Q: A threonine on one strand of the target pairs with the nanobody's backbone, beside a helix bearing both acidic and nonpolar side chains. The target is an Arm DNA-binding domain-containing protein from Enterobacterales.

Target sequence: MTQYRQQNNKNDGITQRNTDVLTDKKLKSLKPEGKLYKLSDRDGLYVAVSKTGVISFRYDYRFNRCRDTITFGRYSDDGITLAEARNLLLEAKKLLNSGVSPASS

Starting nanobody: EVQLVESGGGLVQPGGSLRLSCAASGGTFSYSRMGWFRQAPGKEREFVAAIKLSDGSAAYADSVKGRFTISADNSKNTAYLQMNSLKPEDTAVYYCAKFLGDLVSDWGQGTLVTVSS

The two are predicted to dock like this:
Amino acid sequence: MTQYRQQNNKNDGITQRNTDVLTDKKLKSLKPEGKLYKLSDRDGLYVAVSKTGVISFRYDYRFNRCRDTITFGRYSDDGITLAEARNLLLEAKKLLNSGVSPASS
Amino acid sequence: EVQLVESGGGLVQPGGSLRLSCAASGGTFSYSRMGWFRQAPGKEREFVAAIKLSDGSAAYADSVKGRFTISADNSKNTAYLQMNSLKPEDTAVYYCAKFLGDLVSDWGQGTLVTVSS
């Protein structure tokens, strides 16, 4: 069992949850750790920190029995803020609640 | 419900210019990108350009860089694609898109651009 791996076809928060949400201070302190790792925010939003230290905001979702991941953007000078990522998550959840895939056309 | 309405397509000679517009309504666009894809007959739909509405930052496909300019008017929820130095290979149906992160959440109906002598 891996606490930090995405698991296709599961729809629960598999990793142990904690009540700490992310802050800009915490995000700025994150360092590469030689392999990809993930930290949760709230409501299913998380960041993935790559082997080279690239921080991306992500959300795993299920639509019509398919699992997929939205990447909202990077936490960087030319990326998006934590607040923007949280607002994009709200928009994604509205689409999913209405029965529309975020990737549909 | 989000609606995207493109305009500005048409027939133009090589070396000419066109300006596409995409008016968006029925949603919140403050944190979103808008942009264009294009699809030539028998080919896959390909990315052309996108702009982040909050700060005006833009990205372009290599094939259009230096010739196309994307811009936005946030007060009208409208994105513009200025297409200069058009080539026959730019002939395609151009689709407006609203992004939700790395995914397209909404598509326009498309506007045909034909570059032919």

With each chain numbered sequentially, how do they meet?

A: That threonine is target T71, held by binder D102 in CDR3. Binder L100 and L103 rest on largely nonpolar surface, while binder K52 and K98 form salt bridges with target E84 and E91. All structures and outcomes here are computed, not measured.

Q: Binder L100 sits against target F72, L88, E91 and A92. What does L100T do to complex formation?

A: It is predicted to be disfavoured. No reliable pose emerges; threonine may be too short and polar for this patch.

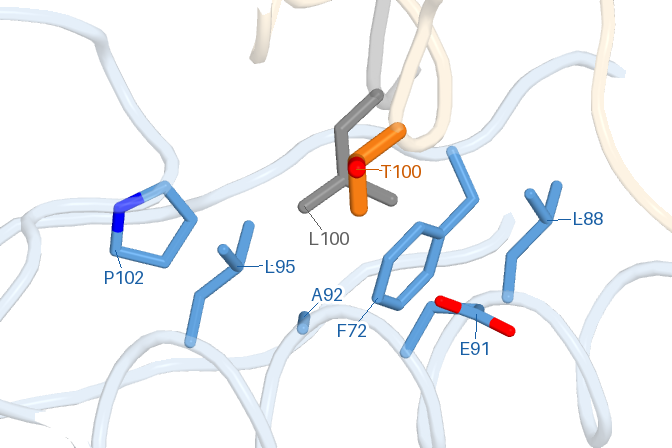
L100T near target F72, L88 and A92, with the old side chain gray, the new orange and target residues blue. Dashes in these pictures mark polar contacts in a single prediction; the text goes by what most predictions agree on, which may be fewer bonds.

Q: Would L100P, at the same spot, compromise the hold?

A: Yes, a looser hold is predicted, with no clear placement. Proline probably loses leucine's reach and constrains the loop.

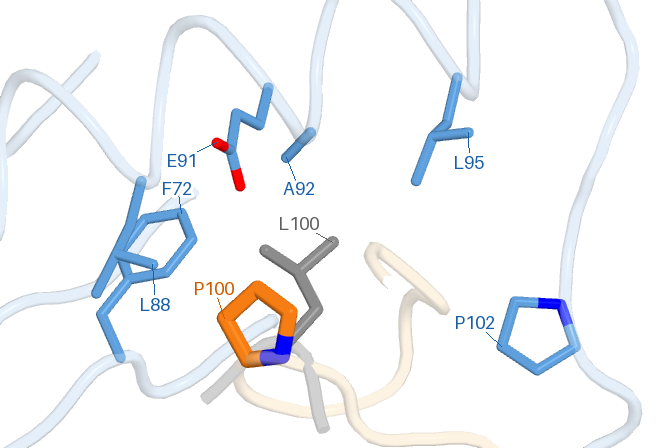
L100P near target F72, L88 and A92.

Q: Binder Y31 lies against target E84, N87 and L88, hydrogen bonding to N87, and binder G101 grazes target T71 and F72. Would Y31R+L100Y+G101D beat the starting design?

A: It is expected to fall short. The pose is uncertain, and blame cannot be divided among the mutations.

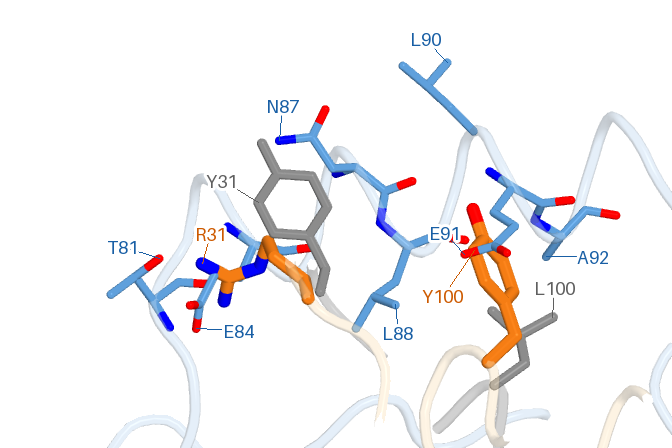
L100Y and Y31R laid onto the earlier pose, near target E84, L88 and E91.

Q: Binder F99, in CDR3, has no lasting target contact. Does F99L improve, impair or maintain binding?

A: It is predicted to improve binding greatly, and becomes the reference for building and comparing further variants. L99 makes no lasting contact either, but the pose shifts: binder L103 gains target A92, and binder Y31 loses its hydrogen bond to target N87. The benefit may come indirectly, through how the loop settles.

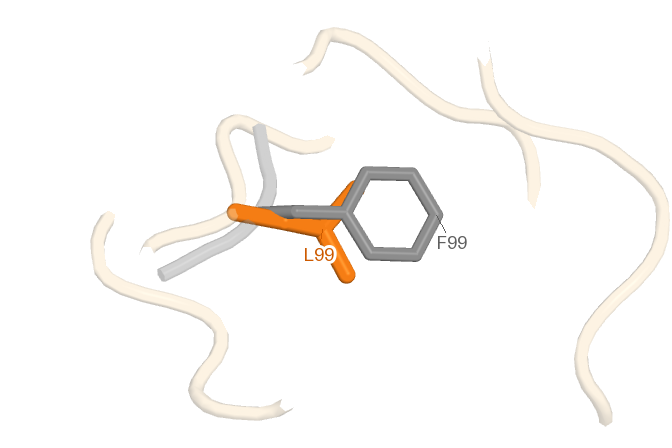
F99L, with no target residue close enough to draw.

Q: Binder D102 rests on target T71, bonding to its backbone through both main chain and side chain. Is D102Q an improvement?

A: No, it is a large predicted step backward, without a dependable pose. Glutamine may be too long to reproduce that bonding geometry.

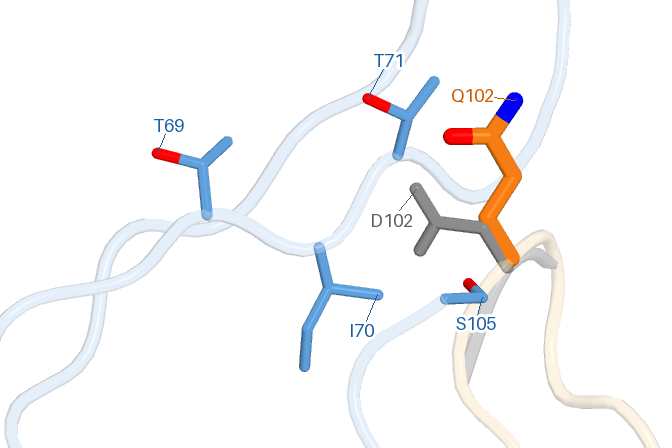
D102Q near target T69, I70 and T71.

Q: Binder S105, in CDR3, only brushes target L95. Is S105R stronger, weaker or unchanged?

A: Much weaker, by prediction. No settled pose appears, and the faint original contact does not explain why, though arginine might crowd the interface.

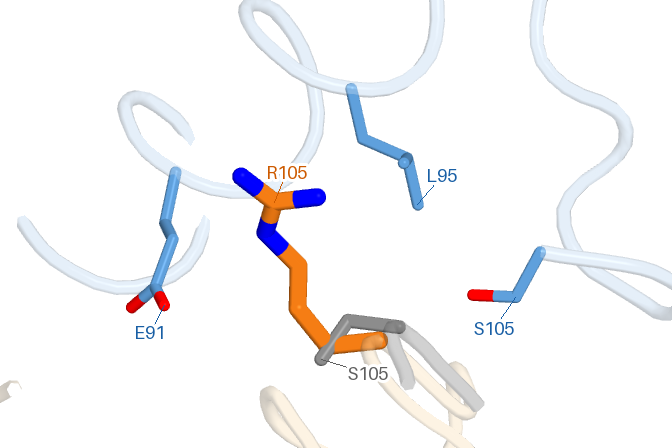
Binder S105R laid onto the earlier pose, near target E91 and L95.

Q: What does Y31D do to complex formation, replacing the CDR1 ring against target E84, N87 and L88?

A: It is predicted to leave it about the same, so the reference stays. D31 keeps those contacts and hydrogen bonds to target N87, perhaps offsetting the like charge of nearby E84. Binder L103 loses target A92.

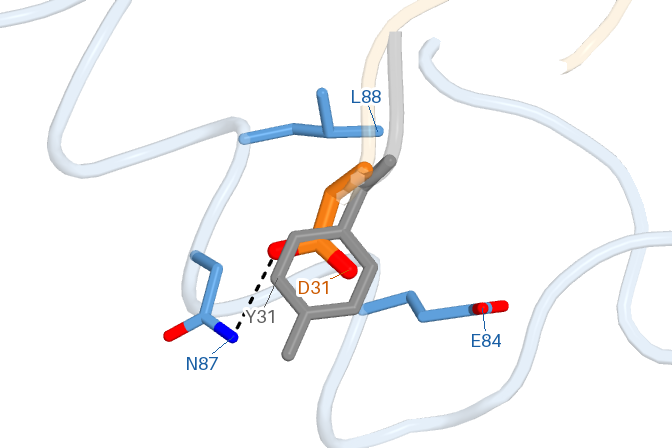
Y31D near target E84, N87 and L88.

Q: Binder K98 pairs with target E91, binder D102 holds target T71, and binder V104 skims target L95 and P102. Would K98Q+D102R+V104R compromise the hold?

A: Yes, severely in the prediction, and no convincing pose remains. Losing the salt bridge or disturbing the strand pairing could each contribute.

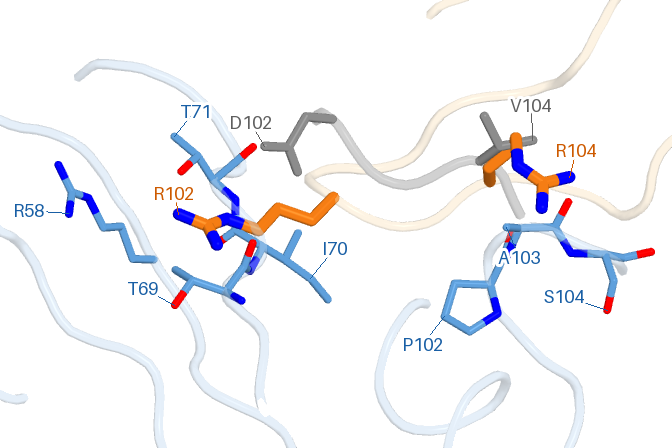
D102R and V104R laid onto the earlier pose, near target T71, P102 and A103.

Q: Binder L103 nestles against target I70, A92 and P102. Would L103F beat the reference?

A: They are expected to be even, so leucine stays. F103 keeps those neighbours and adds target L95 and L96. The patch seems to accept a larger hydrophobic group without rewarding it.

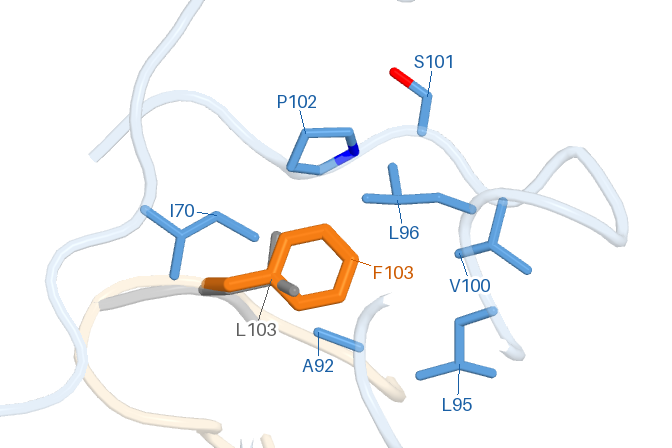
L103F near target I70, L95, L96 and P102.

Q: Does D102Y, opposite target T71, improve, impair or maintain binding?

A: It is predicted to impair binding greatly. Y102 keeps the packing and backbone pairing with target T71 but loses the side-chain hydrogen bond, which suggests that this bond matters.

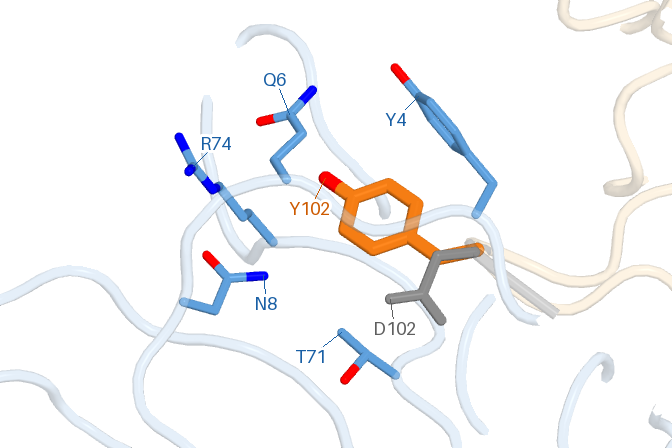
D102Y with the old binder laid onto the new pose, near target Y4, T71 and R74.

Q: Is Y31V, facing target E84, N87 and L88, an improvement?

A: No, it is modelled as on par and is not kept. Valine touches the same residues, while binder L103 loses target A92. The aromatic ring appears dispensable.

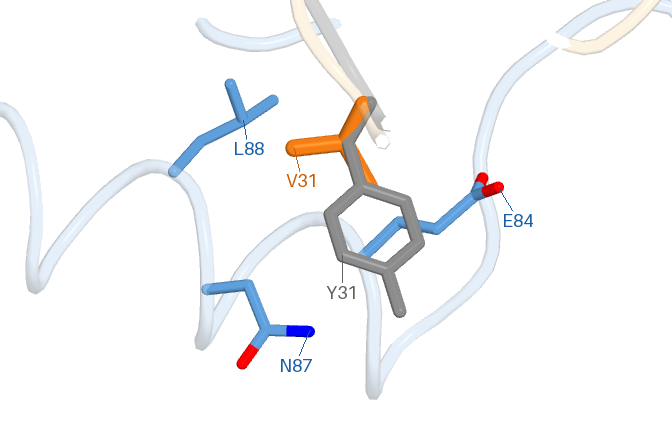
Y31V near target E84, N87 and L88.

Q: Y31D+L100T+D102S alters the contacts with the target helix around L88 and the strand at T71. Stronger, weaker or unchanged?

A: Far weaker, as computed, with no trustworthy placement. In the predictions, Y31D alone is neutral and L100T sets back the starting design, so L100T is a suspect, though D102S may add to the loss.

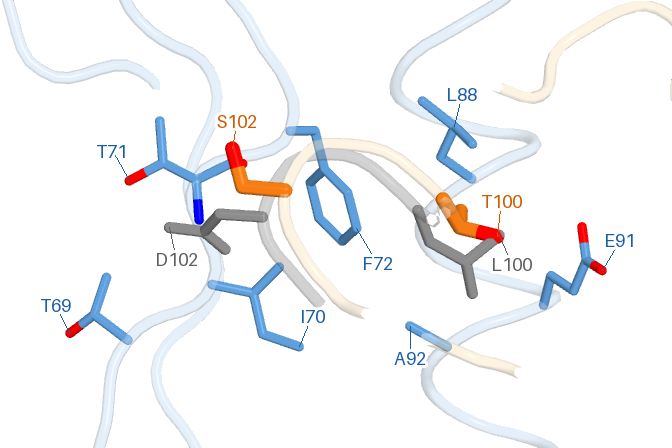
D102S and L100T laid onto the earlier pose, near target T71, L88 and A92.

Q: Y31F+D102N+L103R changes the residues facing target L88, T71 and I70, respectively. What happens to complex formation?

A: It is predicted to be disfavoured. F31 and N102 preserve their contacts, but R103 leaves target I70, A92 and P102, instead forming a salt bridge with target D68, bonding to T69's backbone and touching A103. The pose shifts, with binder S32 bonding to target E91 and binder L100 reaching target F72 and P102. These gains may not repay the lost nonpolar packing, though no mutation is isolated.

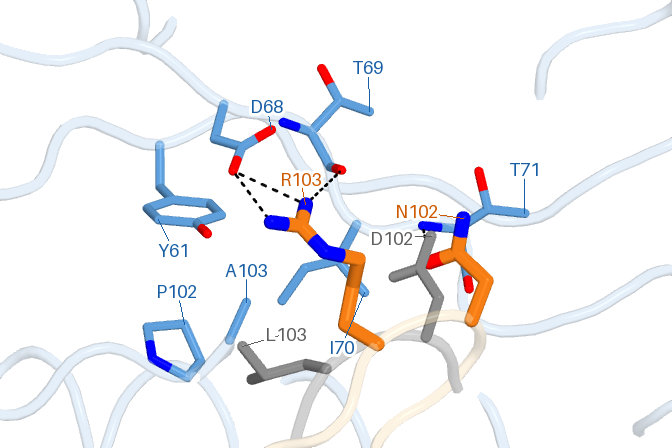
L103R and D102N near target D68, T69 and T71.

Q: Binder K52, in CDR2, forms a salt bridge with target E84. Would K52D compromise the hold?

A: Yes, a much weaker hold is predicted, and the pose is unresolved. Reversing the charge probably turns attraction into repulsion.

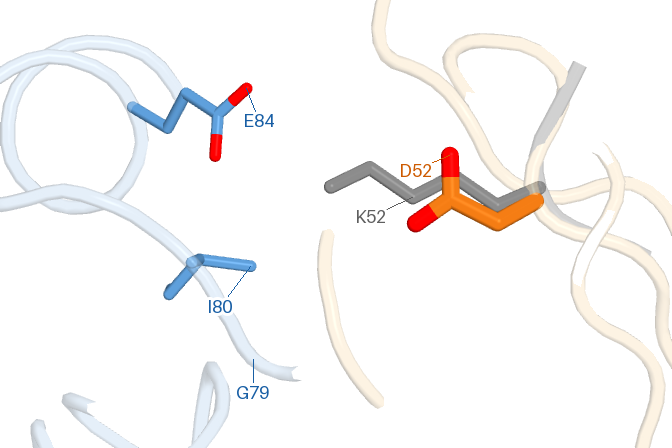
K52D laid onto the earlier pose, near target G79, I80 and E84.

Q: Y31R+D102R+L103S replaces the binder residues touching target L88, T71 and I70, respectively. Would it beat the reference?

A: It is predicted to fall far short, with no reliable pose. Arginine at binder 102 may disrupt the strand pairing and serine may give up nonpolar packing, but the effects of the mutations cannot be separated.

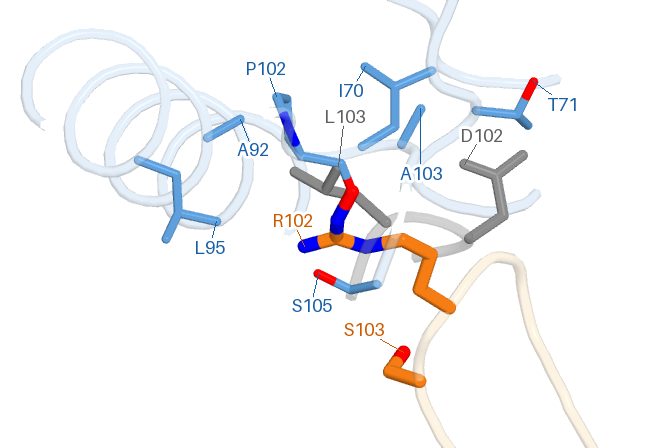
D102R and L103S near target I70, T71 and P102.

Q: Binder L53, D55 and A58, in CDR2, make no consistent target contact. Does L53W+D55G+A58T improve, impair or maintain binding?

A: It is expected to improve binding, and it becomes the reference. The new residues make no consistent contact either, and binder L103 loses target A92, so contacts do not explain the gain. Altered loop shape or charge might.

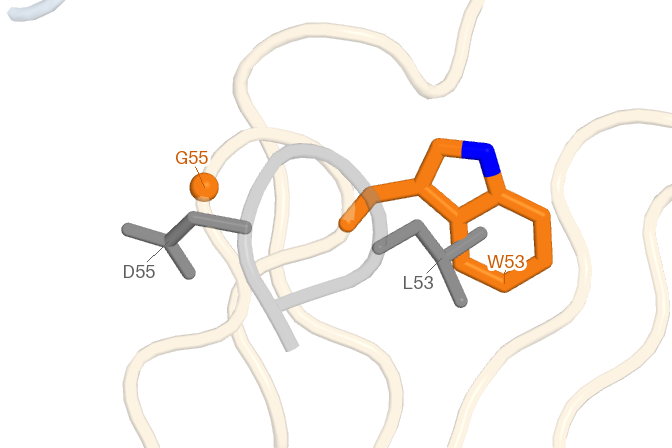
D55G and L53W, with no target residue close enough to draw.

Q: Binder K52 now bonds to target G79's backbone as well as E84, binder T58 has no regular partner, and binder D102 pairs with target T71 and S105. Is K52S+T58A+D102N an improvement?

A: No, it is a predicted step backward. S52 loses the lysine's contacts, A58 has no lasting ones, N102 keeps the aspartate's, and binder V104 gains packing against target A103. The lost salt bridge is a plausible cause, consistent with K52D, but is not isolated.

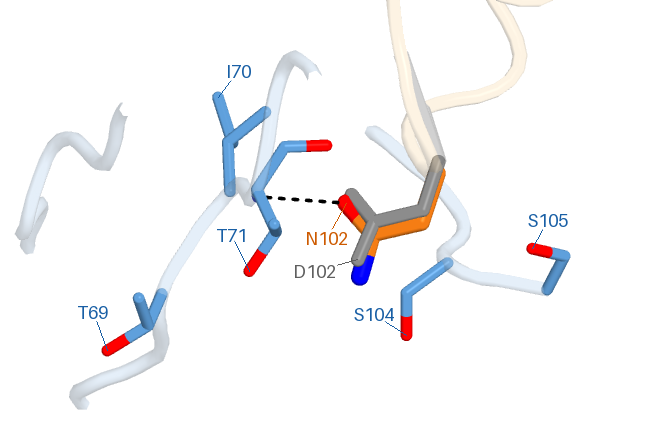
D102N near target T71 and S105.

Q: Which design comes out best?

A: F99L+L53W+D55G+A58T, predicted to bind far better than the start, with a moderately confident interface.

Final sequence: EVQLVESGGGLVQPGGSLRLSCAASGGTFSYSRMGWFRQAPGKEREFVAAIKWSGGSTAYADSVKGRFTISADNSKNTAYLQMNSLKPEDTAVYYCAKLLGDLVSDWGQGTLVTVSS

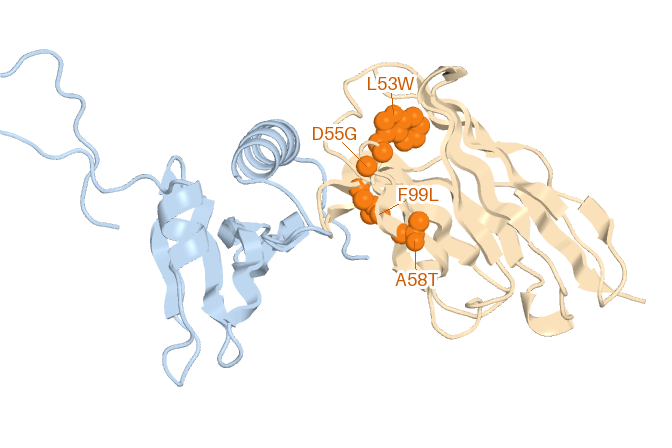
The final complex, with the target pale blue, the binder pale orange and side chains that differ from the start as orange spheres.

Q: What does this target want from a binder?

A: The predictions favour a CDR3 that pairs backbones with the target: binder D102 with target T71 and S105, and binder V104 with target A103. Binder position 102 suits a short side chain that can also bond to T71's backbone; aspartate does, and asparagine keeps the bond but appears only in combinations predicted to be weaker. The predictions also favour leucine at binder 100, leucine or phenylalanine at 103, and lysine at 52 facing target E84. Binder K98 pairs with target E91, though it is never changed alone. Binder 31 is tolerant, and the gains come from positions without lasting contacts: leucine at 99 and the combined CDR2 mutations. The predictions argue against threonine or proline at binder 100, glutamine or tyrosine at 102, arginine at 105 and a negative charge at 52.